The target was the bacillithiol system redox-active protein YtxJ from Jeotgalibacillus: MEKISSVEAFNQVLQNEKDFFILKHSLTCPISSAAYQACKSFADHSTAKVVYVPIQEARETSTHIAEAFNTRHESPQIFHVKDGEPVWNTSHSRITEKALKEASTK

The starting binder was an antibody Fv, numbered sequentially along each chain: VH: QVQLVQSGAEVKKPGSSVKVSCKASGYTFTEFYISWVRQAPGQGLEYLGIIDILELGTNYNEKFKGRVTITADKSTSTAYMELSSLRSEDTAVYYCARESDNPEVPEEDRNVWGQGTMVTVSS VL: DVVMTQSPLSLPVTLGQPASISCRSSQSLSEFFSSAGIYWFQQRPGQSPRRLIYEGSNRASGVPDRFSGSGSGTDFTLKISRVEAEDVGVYYCMQHVNSQWTFGQGTKLEIK

The two are predicted to dock like this:
């Protein structure tokens, strides 16, 4: 999974990818580690583009995403983005490979 | 005004279990994680596990997996840590701590510790 | 398994003098070992631990500017520019590896 560490990198993914998933990942939270592994497994078992933001290394980017997508910060938190717009999100232990597969078919 | 108040000291026999409570106040309980850390006398800090209060999902240090259970009661704003099959080396002060990575939470409120609970395991 | 090693384990210091505590990770070069994942805790005698430095170099609220954290790779340092009597206690580094909290053994700071 590609790491996004800046607002500029986030904006480039928004411009260049028509369909992708972006995970806000906490480096200090074991629950977020489980979500990261679910996202990695989902990416390995599909053609989906999955990127992540390590919150502790990219707090400005994490805040920017909450503003850009008009969605309260949660951790961990995943968005499904189509044509530059968030079309689905979930958070915490609800981030599972099953949930990602289901979101990808919509 | 954020506080974590833990239950009182316990004396237990080997082979039994202990359940330590951690009552939270001064914030919205479901918005934060609660972690548990212990400290044996004269020793350093050791992580036990964490709970996501919103979804009640848990993660445990593998050293304690199978012996530790972390739960929470949203209606009383209380988290619990239960350690089973107690041994003398489980004698320690047990702490709960609250964590947040939410940038909307002021930094001074992101990490708060309880006062600790002494658990003594002896025959 | 990853180990966090602190040095020294005992640190006697004269009041007003600087102090330096090292923390070394047994593994290097992963996305989870960046300086942003390094924390320092202070435990004064008879008290619960408190967060002193978070995410590598940021001082927690209420922590004096005589405390600073630095480092990268596998080597990290907590510095106290001028030790005061209230600084007596045990200092722990902490790092997340595979999202497990891993503490160093602690460094006991004492006044000579």
């Amino acid at each position: 999974m590609e790491k996004i560490s800046s607002v500029e990198a986030f904006n480039q993914v928004l411009q260049n990818e028509k369909d992708f998933f972006i995970l806000k990942h906490s480096l200090t939270c074991p629950i977020s580690s489980a979500a990261y592994q679910a996202c990695k497994s989902f990416a390995d078992h599909s053609t989906a583009k999955v990127v992540y933001v390590p919150i502790q290394e990219a707090r400005e980017t994490s805040t920017h995403i909450a503003e850009a997508f008009n969605t309260r910060h949660e951790s961990p938190q995943i968005f499904h983005v189509k044509d530059g717009e968030p079309v689905w999100n979930t958070s915490h232990s609800r981030i599972t490979e099953k949930a990602l597969k289901e979101a990808s078919t919509k | 005004q954020v506080q974590l108040v833990q239950s009182g000291a316990e004396v237990k026999k080997p082979g039994s279990s202990v359940k330590v409570s951690c009552k939270a106040s001064g914030y919205t309980f479901t918005e934060f994680y609660i972690s548990w850390v212990r400290q044996a006398p004269g020793q350093g800090l050791e992580y036990l596990g964490i709970i996501d209060i919103l979804e009640l999902g848990t993660n445990y240090n593998e050293k304690f997996k199978g012996r530790v259970t972390i739960t929470a009661d949203k209606s009383t704003s209380t988290a619990y840590m239960e350690l089973s099959s107690l041994r003398s080396e489980d004698t320690a002060v047990y702490y709960c701590a609250r964590e947040s990575d939410n940038p909307e939470v002021p930094e001074e409120d992101r990490n708060v510790w309880g006062q600790g609970t002494m658990v003594t395991v002896s025959s | 398994d990853v180990v966090m090693t602190q040095s020294p384990l005992s640190l006697p210091v004269t009041l007003g003098q600087p102090a330096s505590i090292s923390c070394r990770s047994s593994q290097s070069l992963s996305e989870f070992f960046s300086s942003a994942g390094i924390y320092w805790f202070q435990q004064r005698p008879g008290q619960s631990p408190r967060r002193l430095i978070y995410e590598g170099s940021n001082r927690a609220s209420g922590v004096p500017d005589r405390f600073s954290g630095s480092g990268s790779g596998t080597d990290f340092t907590l510095k106290i520019s001028r030790v005061e009597a209230e600084d007596v206690g045990v200092y722990y580094c902490m790092q997340h590896v595979n999202s497990q909290w891993t503490f160093g053994q602690g460094t006991k700071l004492e006044i000579k």

The site centred on the target's S26 to C29 loop and the helix beginning at P30. The heavy chain reached across to target H73, S75, H92 and R94, while the light chain covered target L27, T28 and a polar patch of Q56, E57 and R59. All the structures and binding changes described here were computed, not measured.

## Candidate 1: Heavy 31 and light 39

Binding after heavy E31W and light Y39H was predicted to be about the same. The tryptophan packed against target R72, which the glutamate had only grazed, but the histidine largely gave up the tyrosine's contact with target T28, and light H96 left target L27. Gain and loss may have cancelled. The starting design remained the current lead.

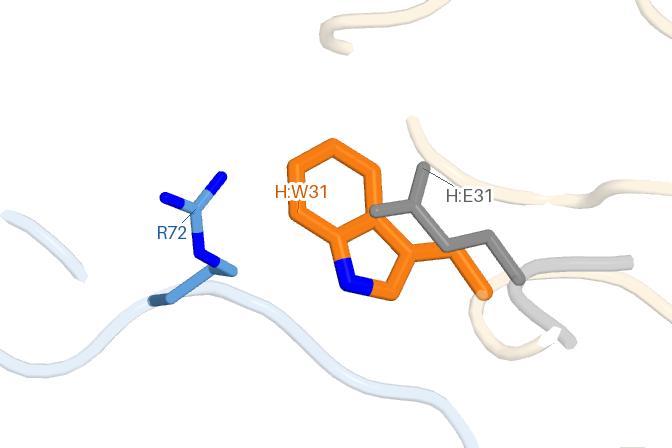
Heavy E31W beside target R72, with the old side chain gray, the new one orange and the target blue. Here and below, any dashes link polar atoms that lie close in one sampled model; the discussion ignores those that don't recur across predictions.

## Candidate 2: Light 31 and 99

Light E31L with S99V was predicted to strongly disfavor complex formation. Both replaced a hydrogen-bonding group with hydrocarbon: light E31 had bonded to target Y36, and light S99 to target S33 while resting against P30. No reliable pose emerged, so lost hydrogen bonds and crowding by the branched valine were only possible explanations.

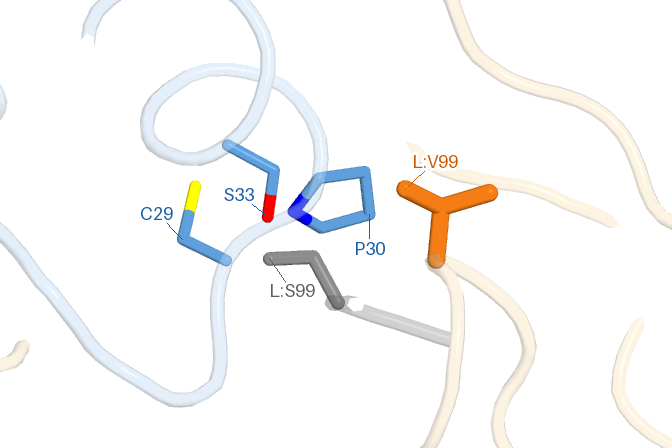
Light S99V with target C29, P30 and S33.

## Candidate 3: Light 39 and 96

Given light Y39S and H96T, the antibody was expected to bind much as before. Serine lost the tyrosine's packing on target T28, whereas threonine kept the histidine's contact with T28 but not L27. Light S99 lost its bond to target S33, and heavy D101 gained contact with target C29. Neither ring appeared essential.

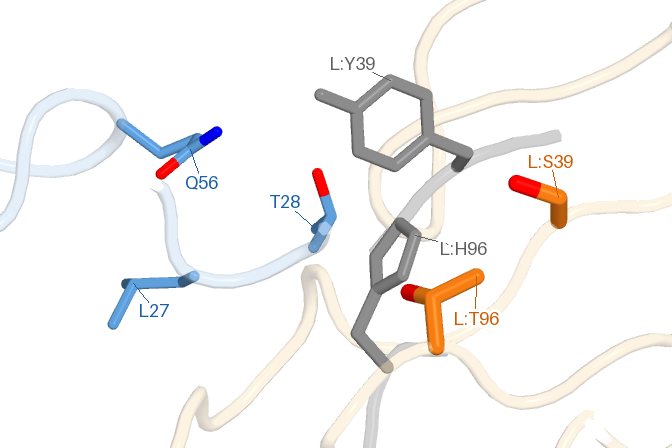
Light H96T and Y39S with target L27, T28 and Q56.

## Candidate 4: Heavy 54 and 102, light 55 and 96

The modelled outcome of heavy L54T and N102L with light E55N and H96S was a complex of similar stability. In a shifted pose, heavy T54 added a hydrogen bond to target H92, while heavy L102 drew back from target H73. Light S96 exchanged packing on target L27 and T28 for a bond to S33. Light N55 lost the salt bridge to target R59, but heavy E107 formed one, perhaps compensating.

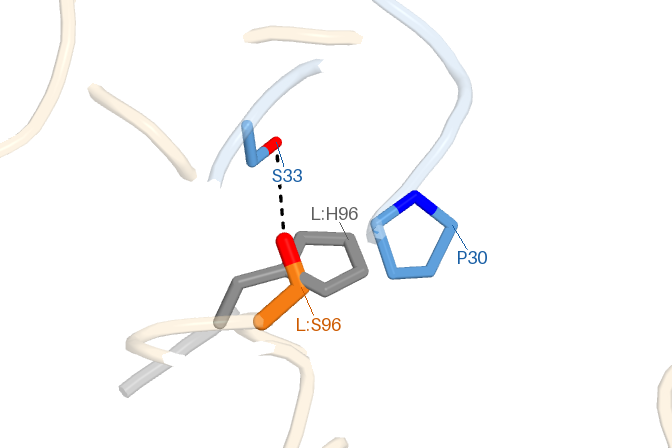
Light H96S with target P30 and S33, the old binder laid onto the new pose.

## Candidate 5: Light 31, 96, 99 and 101

Light E31P, H96S, S99K and W101A seemed to diminish the predicted affinity. The original side chains had supplied hydrogen bonds to target Y36, S33 and the T28 backbone, and a long lysine now replaced the serine beside target P30. With no trustworthy pose, these effects could not be separated.

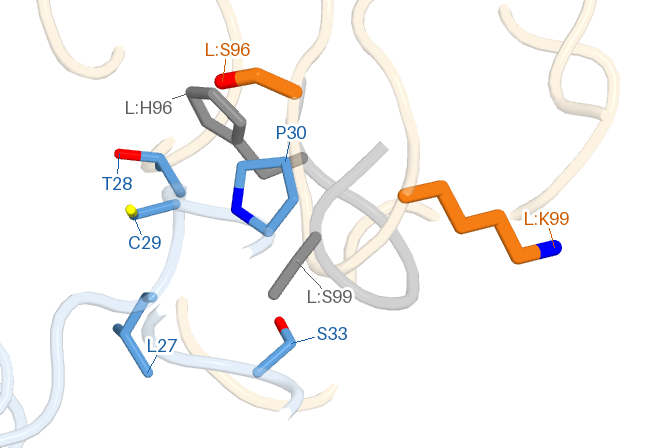
Light H96S and S99K with target L27 to P30 and S33.

## Candidate 6: Heavy 31 and CDR-L3

After heavy E31D and light H96N, S99G and W101L, computed binding was essentially unchanged. Light N96 took over the bond to target S33 that glycine could not make. Light L101 packed on target P30 in place of the tryptophan's bond to the T28 backbone, and heavy D31 made no lasting contact. Heavy Y47 gained packing on target P30, but heavy Y33 and D101 lost their bonds to target S75.

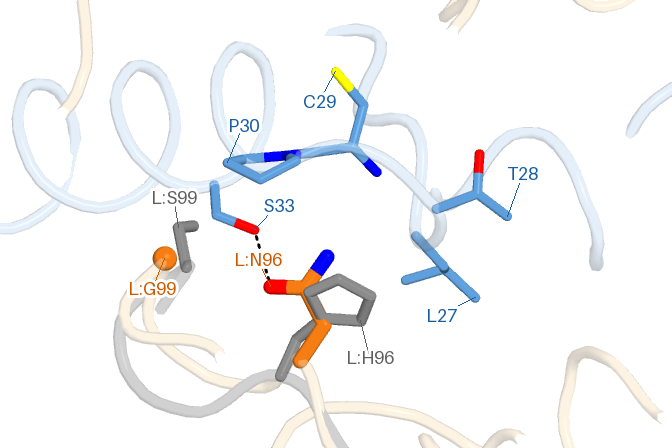
Light H96N and S99G with target L27 to P30 and S33, the old binder laid onto the new pose.

## Candidate 7: Light 96 and 99

Light H96N with S99I likely disfavored complex formation in the prediction, and gave no convincing pose. Asparagine had just been tolerated, albeit in different company, so suspicion fell on the isoleucine. It could not replace the serine's bond to target S33 and may have crowded P30.

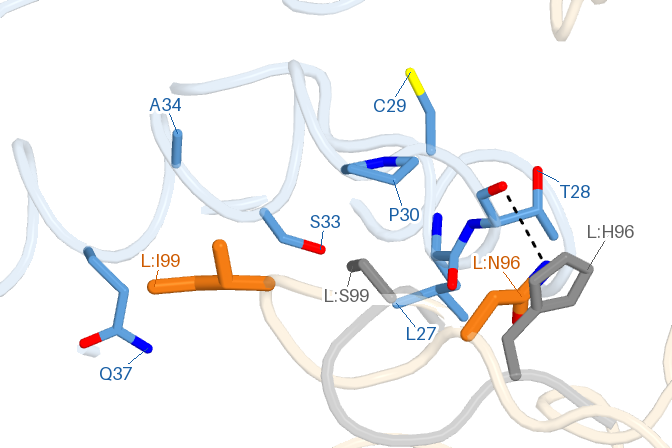
Light H96N and S99I with target L27 to P30, S33, A34 and Q37.

## Candidate 8: Heavy 33 and 101

With heavy Y33I and D101E, the antibody was expected to bind worse. Heavy Y33 had packed on target C29 and H92 and bonded to the S75 backbone, while heavy D101 had bonded to target S26 and S75. Removing the ring and lengthening the acid plausibly upset this network, though the pose was too uncertain to tell.

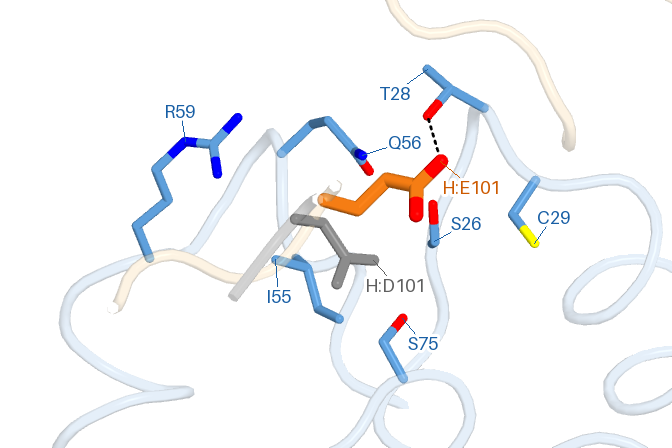
Heavy D101E with target S26, T28, C29, I55, Q56, R59 and S75.

## Candidate 9: Heavy 50 and 110, light 32 and 99

For heavy I50L and R110S with light F32L and S99F, the computed outcome was a less stable complex, without a dependable pose. Heavy I50 and light S99 had both touched target P30, and light F32 had lain against target H25. Any relief from removing the positive charge near target R59 was apparently outweighed, perhaps by bulk at light 99.

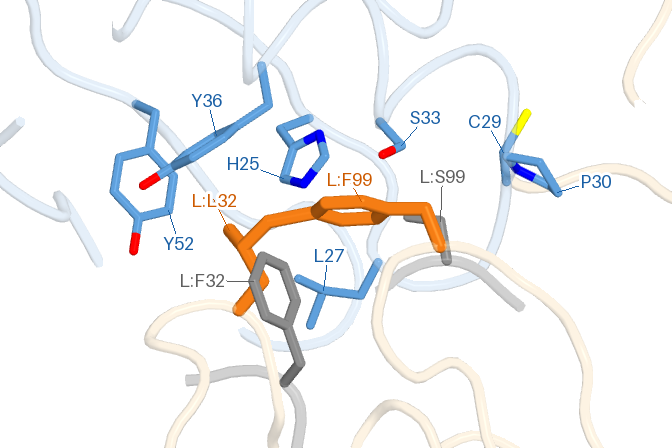
Light S99F and F32L with target residues including H25, P30, S33 and Y36.

## Candidate 10: Light 32 and 55

Light F32A and E55M seemed to leave the modelled affinity intact. Alanine lost the ring's contact with target H25, and methionine kept the packing on target Q56 but not the salt bridge to R59. Those contacts looked dispensable, although new packing of heavy D101 on target C29 and S75 may have covered their loss.

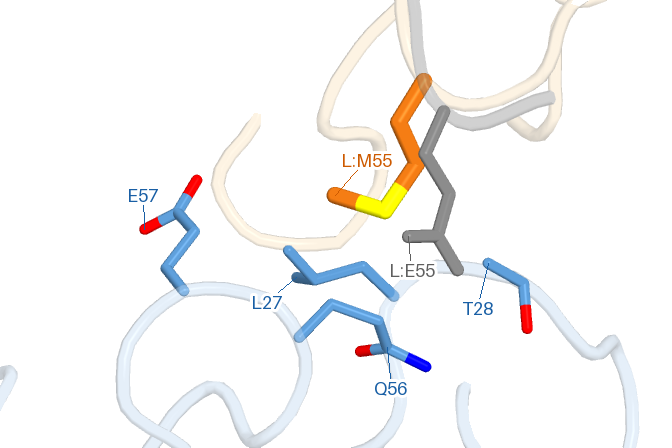
Light E55M with target L27, T28, Q56 and E57, the old binder laid onto the new pose.

## Candidate 11: Light 32, 39, 55 and 98

Binding after light F32D, Y39N, E55Y and N98L was predicted to stay about level. The pose shifted, and light D32 left target H25 for Y36, Y52 and a salt bridge to K40. Light Y55 traded the bridge to target R59 for packing on L27, Q56 and E57. Light N39 lost target T28, and light 98 still only brushed target S33. The starting design was still the current lead.

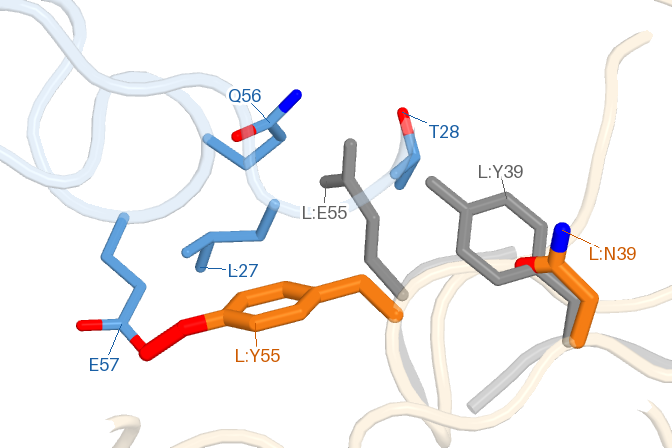
Light E55Y and Y39N with target L27, T28, Q56 and E57, the old binder laid onto the new pose.

## Candidate 12: Light 96 and 99

Light H96Y with S99A was predicted to favor complex formation, and this became the current lead. Tyrosine extended the histidine's packing from target L27 and T28 to C29 and P30. Alanine stayed against target P30 without the bond to S33, and light S34 lost its bond to target E57. Broader coverage of the loop probably outweighed these losses, though neither mutation was tested alone.

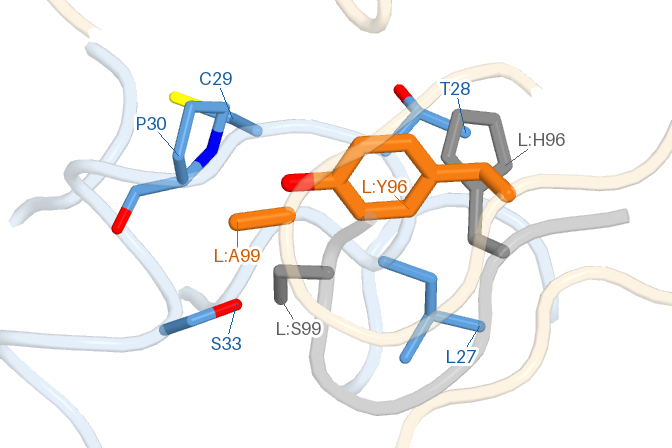
Light H96Y and S99A with target L27 to P30 and S33.

## Candidate 13: Heavy 57 and 102, light 96 and 101

Given heavy G57S and N102D with light Y96D and W101A, the antibody was expected to bind far better. In a shifted pose, light D96 replaced the tyrosine's broad packing with hydrogen bonds to target T28 and the C29 backbone, including one between main chains. Heavy D102 added a bond to target H73 and packing on S75. Heavy S57 only grazed target S93, and light A101 made no stable contact, though removing a barely engaged tryptophan may have made room.

Heavy Y47 and I50 gained packing on target P30 and I31, respectively, and target H92 left heavy D52 and L54 while bonding to heavy Y33. Short acids suit exposed hydrogen-bond donors, but no single mutation could be credited. All four were carried into the current lead.

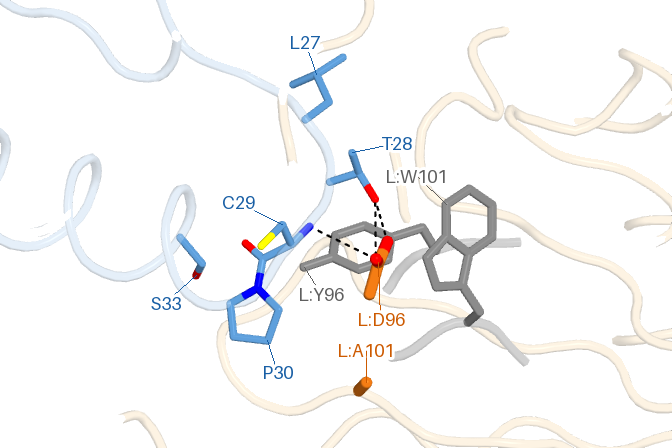
Light Y96D and W101A with target L27 to P30 and S33.

## Candidate 14: Heavy 33 and 55, light 96 and 98

The predicted outcome of heavy Y33F and E55D with light D96E and N98L was a greatly destabilized complex, in an altered pose. Lacking the hydroxyl, heavy F33 lost the bond to target H92 and lay on T28 to P30. The shorter heavy D55 lost the salt bridge to target R94. The longer light E96 kept target T28 but lost the C29 backbone bonds, while light L98 gained a backbone bond to target L27. These losses suggested that reach mattered even with charge conserved.

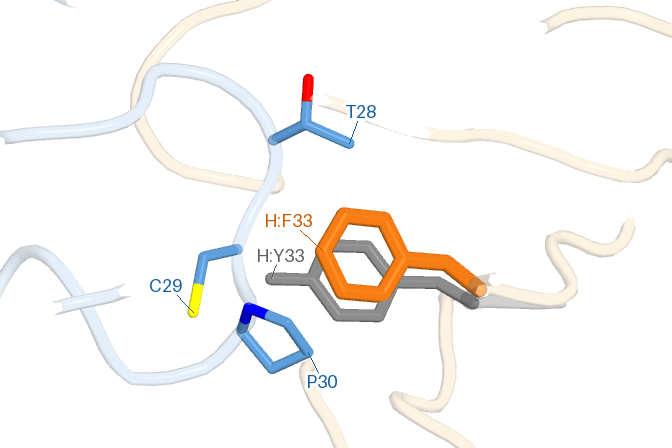
Heavy Y33F with target T28, C29 and P30, the old binder laid onto the new pose.

## Candidate 15: Heavy 50 and 102, light 39 and 55

Heavy I50L and D102Y with light Y39T and E55D seemed to diminish the computed affinity sharply. In the current lead, these positions had respectively packed on target P30 and I31, bonded to H73, bonded to T28 and paired with R59. No reliable pose showed which change mattered, although heavy I50L had also featured in the weaker candidate 9.

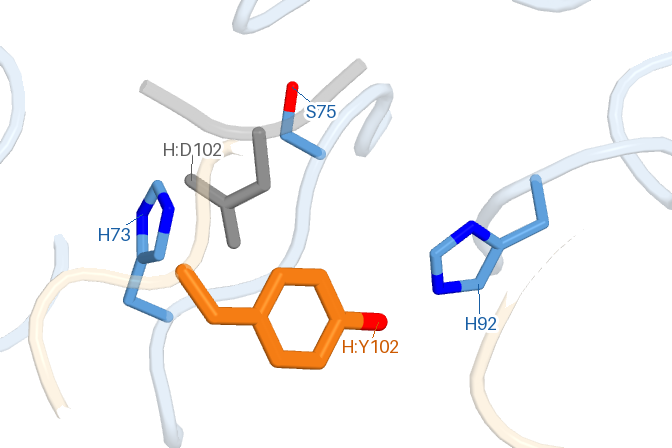
Heavy D102Y with target H73, S75 and H92, the variant laid onto the earlier design's pose.

## The resulting design

Candidate 13 was the best overall, predicted to bind far better than the start. It carried heavy G57S and N102D and light H96D, S99A and W101A.

Its sequence was: VH: QVQLVQSGAEVKKPGSSVKVSCKASGYTFTEFYISWVRQAPGQGLEYLGIIDILELSTNYNEKFKGRVTITADKSTSTAYMELSSLRSEDTAVYYCARESDDPEVPEEDRNVWGQGTMVTVSS VL: DVVMTQSPLSLPVTLGQPASISCRSSQSLSEFFSSAGIYWFQQRPGQSPRRLIYEGSNRASGVPDRFSGSGSGTDFTLKISRVEAEDVGVYYCMQDVNAQATFGQGTKLEIK

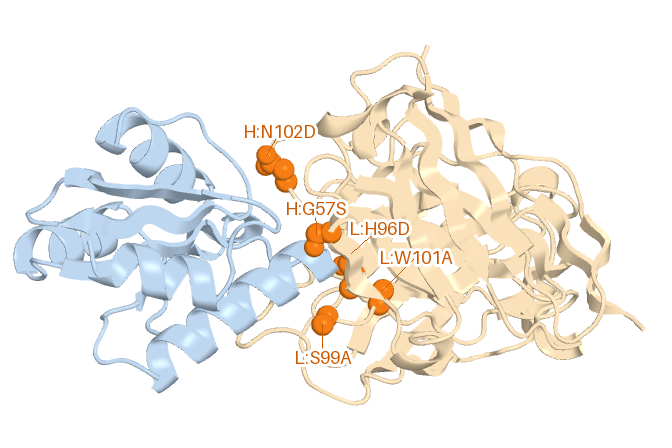
The whole final complex, with the target pale blue, the binder pale orange and side chains that differ from the start as orange spheres.

The predictions favored short polar side chains against the target's loops: aspartate at light 96 for target T28 and C29, at heavy 101 for target S32 and S75, and at heavy 102 for target H73. Around them, the best design kept heavy Y47 and I50 as hydrophobic cover for target P30 and I31, a tyrosine at heavy 33 for target H92, and a glutamate at heavy 55 long enough to reach target R94. Light 32, 39 and 55 were more forgiving, at least in the starting design.

The predictions also favored a small residue at light 99, beside target P30, since every candidate with valine, isoleucine, lysine or phenylalanine there fared worse. They argued against replacing heavy Y33 or I50, lengthening the aspartates at light 96 and heavy 101, or shortening heavy E55, although each of these warnings came from mutations made in combination.